The target is an ArsR/SmtB family transcription factor from Rhizobium rhizogenes.

Target sequence: MIENDIFRALADPTRRAIFEKLAAGSTNASALREGMEISQPAMSQHLSALRSAGLIKDERQGRFVNYEVDPDGLALIAQWLAKYRAYWPARIDALKLLLKDMDQ

Starting nanobody, numbered sequentially along the chain: QVQLVESGGGLVQPGGSLRLSCAASGFAFILFDVNWYRQVPGQGLEWVTSIDVVENTKYADSVKGRFTVSRDNPKSTVSLQMNSLKPEDTGVYYCMATGFLTGEIKHWGQGTQVTVSS

Computed backbone of the complex, before any changes:
Amino acid sequence: MIENDIFRALADPTRRAIFEKLAAGSTNASALREGMEISQPAMSQHLSALRSAGLIKDERQGRFVNYEVDPDGLALIAQWLAKYRAYWPARIDALKLLLKDMDQ
Amino acid sequence: QVQLVESGGGLVQPGGSLRLSCAASGFAFILFDVNWYRQVPGQGLEWVTSIDVVENTKYADSVKGRFTVSRDNPKSTVSLQMNSLKPEDTGVYYCMATGFLTGEIKHWGQGTQVTVSS
């Protein structure tokens, strides 16, 4: 299931942080590692997992690889959020807390 | 290229209305909660209202019933309708976008001046 792939990819708190950094603006792997105490191989594995889930894509810019949110992945997340809004608008705060609590 | 640009500020008499707009570009706006803050002379930065990724809204007590926030995801904009304005609403209004997953990333606009004076 595509939704299961997205949830599985975002179950890791480091991958959620990486994904949100890319949602905040495209960048390369070195810039993503800045301020995160994570090795280059671990970052590569996280980016691969996010790409395999269809959440991000890469684009070569000269000798650097830039990453950005994949529009198709973004559309799937938006559809999921719209489902919660239409059905339980007062419960979205609880869902946000649940996603953050998965880190703990 | 990440930008948040506020507009719609100006001078208005007490009891008047203004509509502020915050236009976003360069990031995945629909994944961000948006907040309005204001810098009130002599009081520092004050939270005013928020609208989250599913359009749930919250308001500071001082503006409830007078201000309405909304978002237009296709246009990547947030609007703040301010009615029944008071002199104490005077300040620089900023929009701030924060990622809904972690809340650690923040994009700030440059601000727009609102002056409520007779």

All structures and binding changes described here are computational predictions, not experimental observations.

The first variant changes Gly99 to Ala and Leu101 to Asn in CDR3, and predicted binding is greatly reduced. In the starting design, our template for now, Gly99 only grazes target Glu20, while Leu101 rests against target Phe19 and hydrogen bonds to Glu20 through its backbone. Asn is a polar replacement for a hydrophobic contact, and Ala restricts a backbone that glycine leaves flexible. Either could be responsible, and the variant has no reliable pose to inspect.

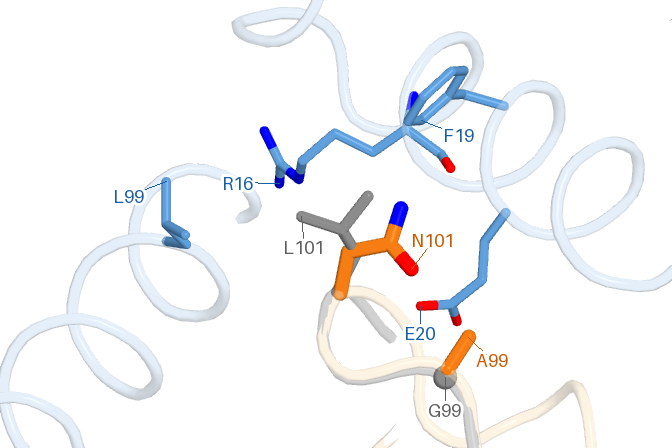
Gly99 to Ala and Leu101 to Asn, overlaid on the template's pose near target Arg16, Phe19, Glu20 and Leu99, with old side chains gray, new ones orange and target residues blue. The close-ups each come from a single predicted structure, whose polar contacts are dashed; some don't hold up in repeat predictions, and the text doesn't count them.

Changing Leu31 to Gly in CDR1 is predicted to be strongly deleterious. Leu31 lies against a hydrophobic patch formed by target Phe19, Leu74 and Ile77. Glycine has no side chain to cover that patch and also loosens the loop, which probably explains why the complex can no longer be modelled with confidence.

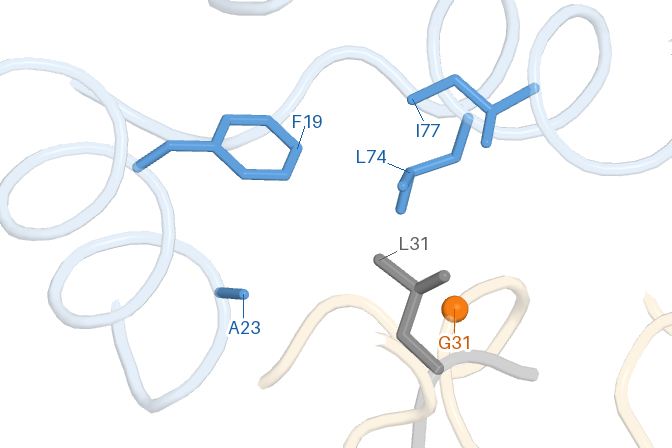
Leu31 to Gly, with target Phe19, Ala23, Leu74 and Ile77.

With Val54 to Pro in CDR2 and Gly103 to Tyr in CDR3, computed binding goes down sharply. Val54 normally contacts target Leu81, Arg85 and Ile92, and the backbone of Gly103 hydrogen bonds to target Glu20. Proline constrains the backbone, and tyrosine adds a large ring where there was no side chain. Both could distort their loops, but no dependable pose emerges to tell us which does.

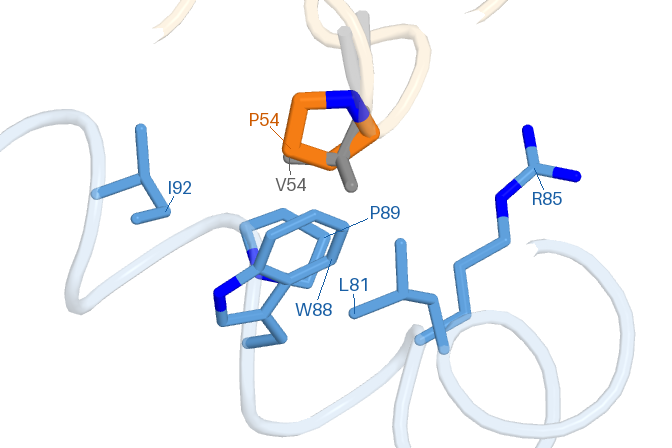
Val54 to Pro, with target Leu81, Arg85, Trp88, Pro89 and Ile92.

Next come Phe27 to Trp in CDR1 and Asp52 to Glu in CDR2, which give a much poorer predicted binder. In the template, Phe27 sits on target Ala24, and Asp52 forms a salt bridge with target Lys96 while lying near the like charge of target Asp93. Both edits keep the chemistry and add size, so a tight fit may be the problem. The variant's placement is too uncertain to check this.

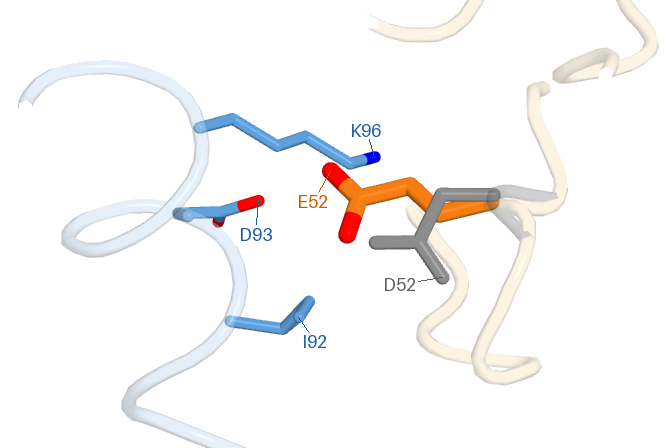
Asp52 to Glu, superimposed on the template's pose, with target Ile92, Asp93 and Lys96.

Pairing Phe27 to Trp with Phe32 to Tyr greatly decreases predicted affinity, and leaves no trustworthy pose. These two CDR1 rings cover small target residues, Phe27 on Ala24 and Phe32 on Ala23 and Ala24. Such a surface may leave little room for a larger ring or an added hydroxyl. Trp27 has now appeared in two deleterious variants, which makes it a suspect, although it has not been tested alone.

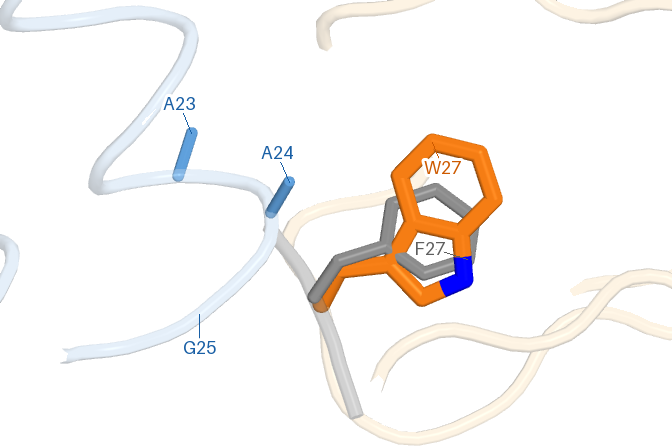
Phe27 to Trp, with target Ala23, Ala24 and Gly25.

Glu55 to Gln in CDR2, together with Gly99 to Asn, is predicted to be highly deleterious. Glu55 lies along target Arg85 and forms a salt bridge that neutral Gln cannot make. The other edit again puts a side chain at position 99, where it could disturb the shape of CDR3. The model cannot place this variant reliably, and the two effects cannot be separated.

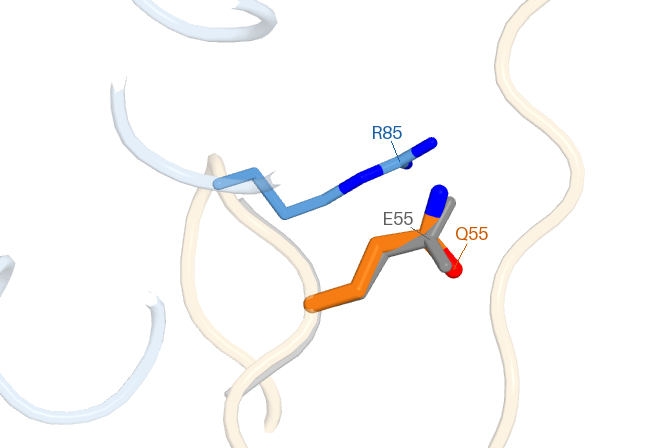
Glu55 to Gln, overlaid on the template's pose, with target Arg85.

Changing Asn56 to Arg in CDR2 leaves predicted binding essentially unchanged. A hydrogen bond to target Asp93 becomes a salt bridge, and the longer side chain reaches target Pro89. Meanwhile, binder Phe100 loses contact with target Leu81. Trading one polar interaction for another may gain little, particularly when some packing is lost elsewhere.

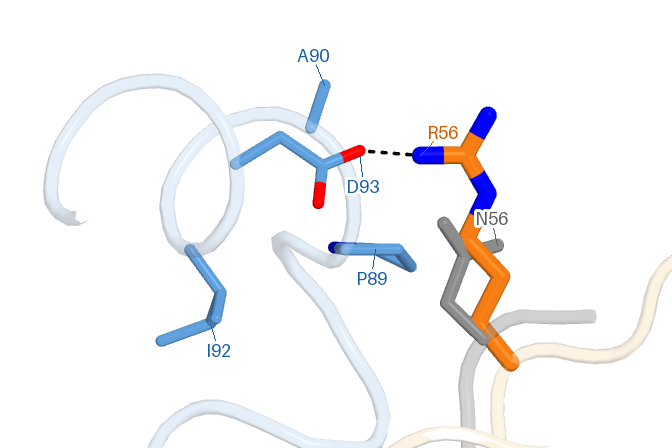
Asn56 to Arg, with target Pro89, Ala90, Ile92 and Asp93.

When the edit is Phe32 to Ile, computed binding goes down steeply and the pose becomes uncertain. Ile is hydrophobic too, but it is smaller and branched, and probably cannot cover target Ala23 and Ala24 as the flat ring does. This position seems to depend on shape as well as hydrophobicity.

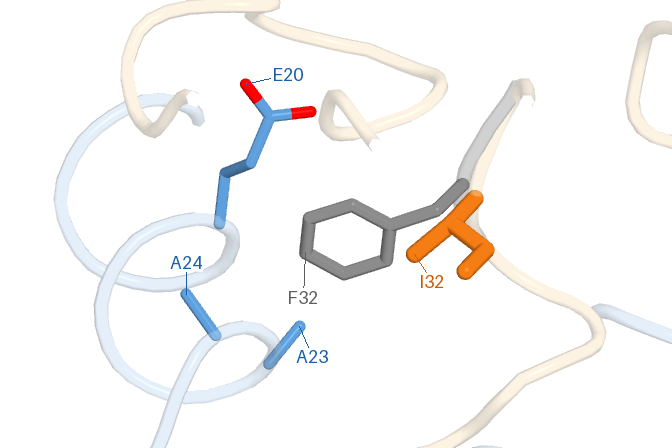
Phe32 to Ile, superimposed on the template's pose, with target Glu20, Ala23 and Ala24.

The combination of Glu55 to Gly and Ile105 to Val is predicted to be roughly neutral. In CDR3, Val105 keeps the contacts Ile made with target Glu20, Lys21 and Ala24. Gly55 gives up the salt bridge and hardly reaches target Arg85, and binder Phe100 again leaves target Leu81. The salt bridge therefore looks dispensable, which shifts suspicion in the earlier Gln55 variant toward Asn99. None of the edits so far is carried forward.

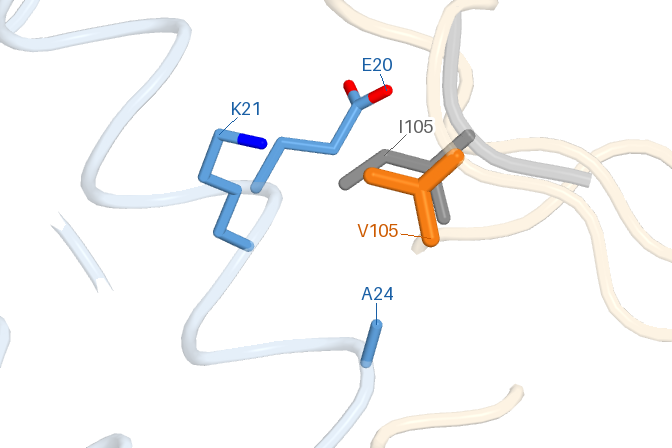
Ile105 to Val, with target Glu20, Lys21 and Ala24.

Editing Phe100 to Met and Leu101 to Val makes a far poorer predicted binder, with no well-defined pose. Phe100 normally lies against target Leu81 and Lys96, Leu101 covers target Phe19, and both backbones hydrogen bond to target Glu20. Met lacks the rigid ring and Val has a shorter reach. Together they may fill the site too poorly to hold CDR3 in place.

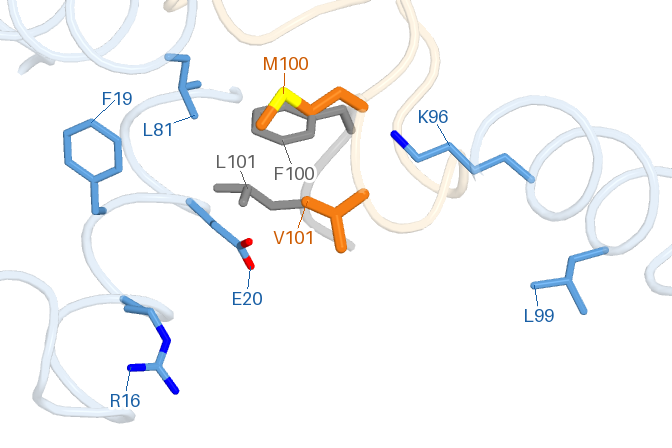
Phe100 to Met and Leu101 to Val, with target Arg16, Phe19, Glu20, Leu81, Lys96 and Leu99.

With Val54 to Phe and Glu104 to Arg, predicted binding is improved. Phe54 meets the same target residues as Val did, Leu81, Arg85 and Ile92, and its larger ring may bury more of them. In CDR3, position 104 only skims target Glu20 before and after, but reversing its charge could relieve repulsion. The gain comes even though binder Phe100 loses target Leu81 and binder Gly103 loses its hydrogen bond to Glu20. Neither edit can be credited alone, and both enter the new template.

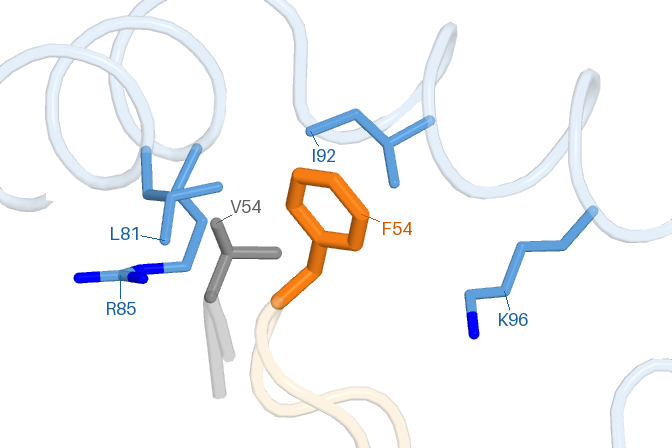
Val54 to Phe, with target Leu81, Arg85, Ile92 and Lys96.

On this template, Leu101 to Met has little effect on predicted affinity. Met keeps the contact with target Phe19 and the backbone hydrogen bond to target Glu20, losing only some packing against Glu20. A hydrophobic side chain with enough reach appears to suffice, consistent with the poor predictions for the variants containing Asn or Val here. The template keeps Leu.

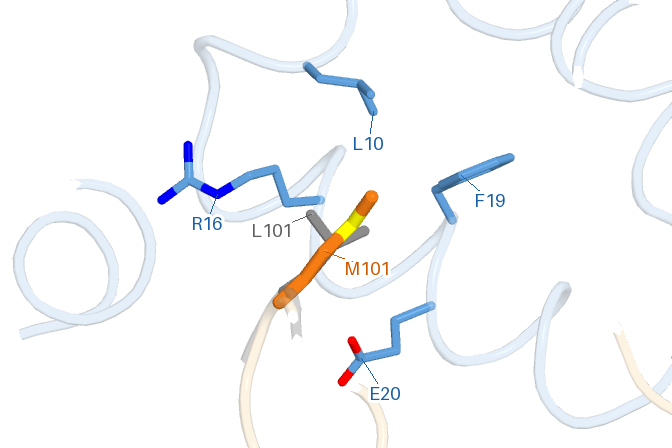
Leu101 to Met, with target Leu10, Arg16, Phe19 and Glu20.

Ile105 to Asn produces a large increase in predicted affinity. Ile lay against target Glu20, Lys21 and Ala24. Asn keeps the Glu20 and Ala24 contacts and adds a hydrogen bond to Glu20. Neither Ile nor Val can offer a side-chain donor to that carboxylate, so the likely lesson is that a hydrophobic contact beside a charged group can be worth trading for a polar one. Asn105 joins the template.

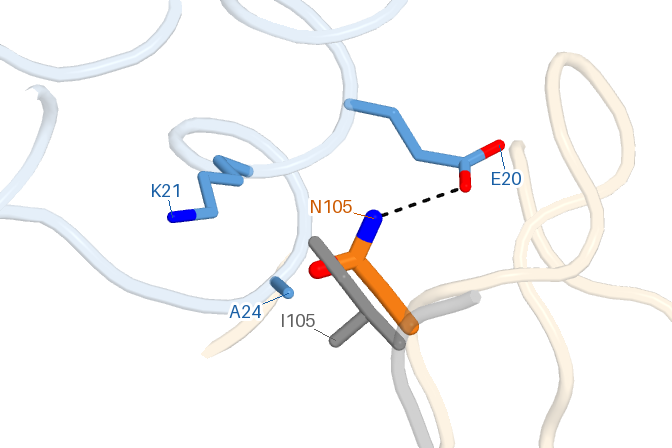
Ile105 to Asn, with target Glu20, Lys21 and Ala24.

Asn56 to Arg is now tried on the updated template, and computed binding goes up. Here Asn56 has only a marginal contact with target Asp93. Arg forms a salt bridge to it and lies against target Ile92, apparently outweighing the nearby like charge of target Lys96. The same edit was neutral earlier, perhaps because it then replaced a working hydrogen bond. An edit's value depends on its background, and this time Arg56 is carried forward.

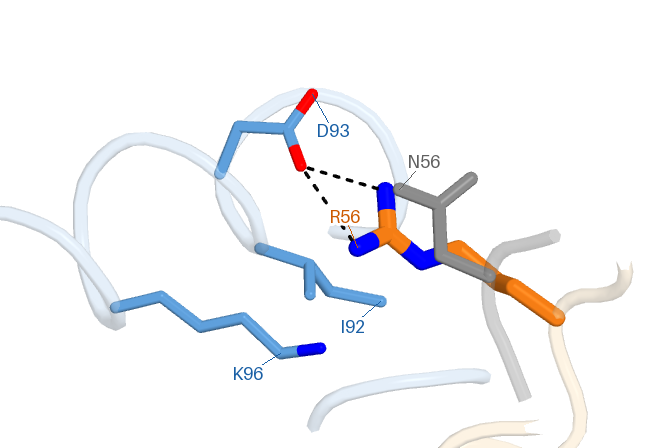
Asn56 to Arg, with target Ile92, Asp93 and Lys96.

Changing Arg104 to Ser reduces predicted binding. Arg104 only brushes target Ala17, Glu20 and Asp103, and Ser retains just a faint contact with Glu20, so direct contacts explain little. A positive charge may help at a distance near these two acidic residues. CDR2 also loses packing, with binder Asp52, Phe54 and Arg56 easing away from target Lys96, Arg85 and Ile92 respectively. Arg104 stays in the template.

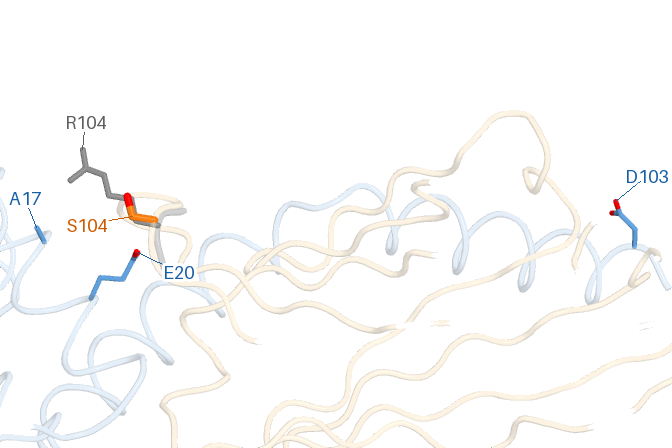
Arg104 to Ser, with target Ala17, Glu20 and Asp103.

Leu31 to Tyr is predicted to be strongly deleterious. Tyr keeps Leu's contacts with target Phe19 and Leu74, reaches target Val69 and Gly73, and hydrogen bonds to the backbone of target Asp70, Gly73 and Leu74. Its neighbors rearrange, however. Binder Ala28 loses target Leu74, binder Ile30 trades target Ala78 for Pro71, binder Val53 trades target Leu81 for Leu74, and binder Arg56 picks up target Pro89. The large ring seems to push the nanobody out of its preferred seat, so new contacts need not mean a better fit. Leu is retained.

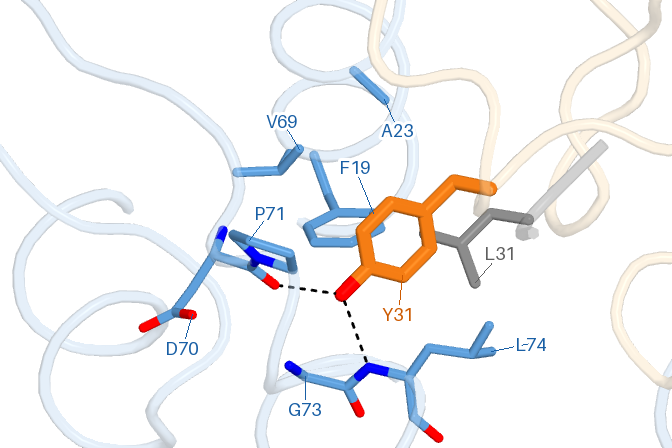
Leu31 to Tyr, with target Phe19, Ala23, Val69, Asp70, Pro71, Gly73 and Leu74.

With Phe100 to Asn, predicted affinity decreases sharply and no convincing pose is found. In the current template, the ring lies against target Leu81 and Leu99 while the backbone hydrogen bonds to target Glu20. A small polar amide is a poor partner for two leucines. Together with the earlier variant containing Met100, this suggests that the site needs a large, rigid hydrophobic group.

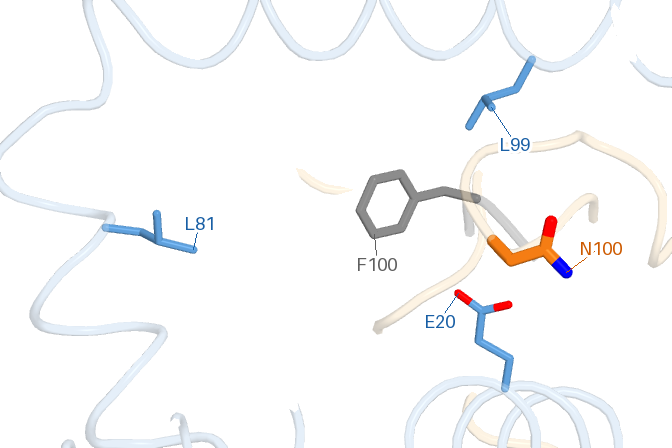
Phe100 to Asn, with target Glu20, Leu81 and Leu99.

The best design overall carries Val54 to Phe, Asn56 to Arg, Glu104 to Arg and Ile105 to Asn. It is a much better predicted binder than the starting nanobody, and its interface is modelled with confidence.

Final sequence: QVQLVESGGGLVQPGGSLRLSCAASGFAFILFDVNWYRQVPGQGLEWVTSIDVFERTKYADSVKGRFTVSRDNPKSTVSLQMNSLKPEDTGVYYCMATGFLTGRNKHWGQGTQVTVSS

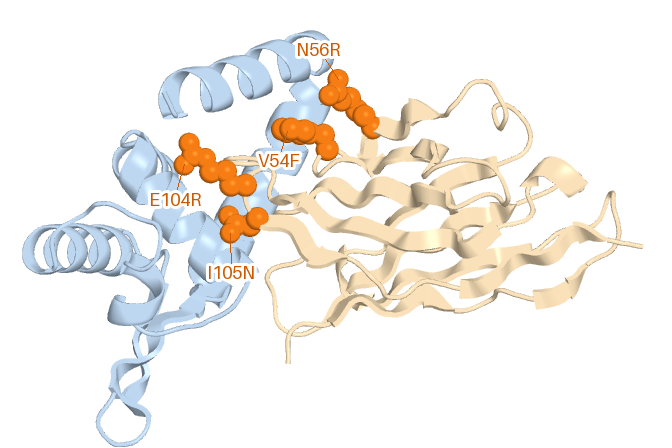
The final complex, with the target pale blue, the binder pale orange and the side chains that differ from the start as orange spheres.

Against this largely helical site, the predictions favor closely fitted hydrophobic side chains in all three loops. In CDR1, that means Leu31 against target Phe19 and Leu74, and Phe32, probably with Phe27, over the target's Ala23 and Ala24 patch. In CDR2, Phe54 suits the surface around target Leu81, Tyr84, Arg85 and Ile92. CDR3 is best served by Phe100 against target Leu81 and Leu99, and by Leu or Met at 101 against target Phe19.

The main polar anchor is target Glu20, which takes hydrogen bonds from the backbone of binder residues 100 to 102 and from Thr102 and Asn105. Adding Asn105 gives the largest predicted gain. The predictions also favor Arg104 near the target's acidic residues and, in the improved background, Arg56 opposite target Asp93. Binder Asp33 and Asp52 pair with target Lys96 in both the starting and final designs, while the salt bridge from binder Glu55 appears optional.

The predictions disfavor removing or greatly enlarging the side chain at binder position 31, and replacing the rings at 32 or 100. Side chains at 99, Trp27, Glu52, Pro54, Tyr103, and Asn or Val at 101 also call for caution, though each appears only in combination with another edit.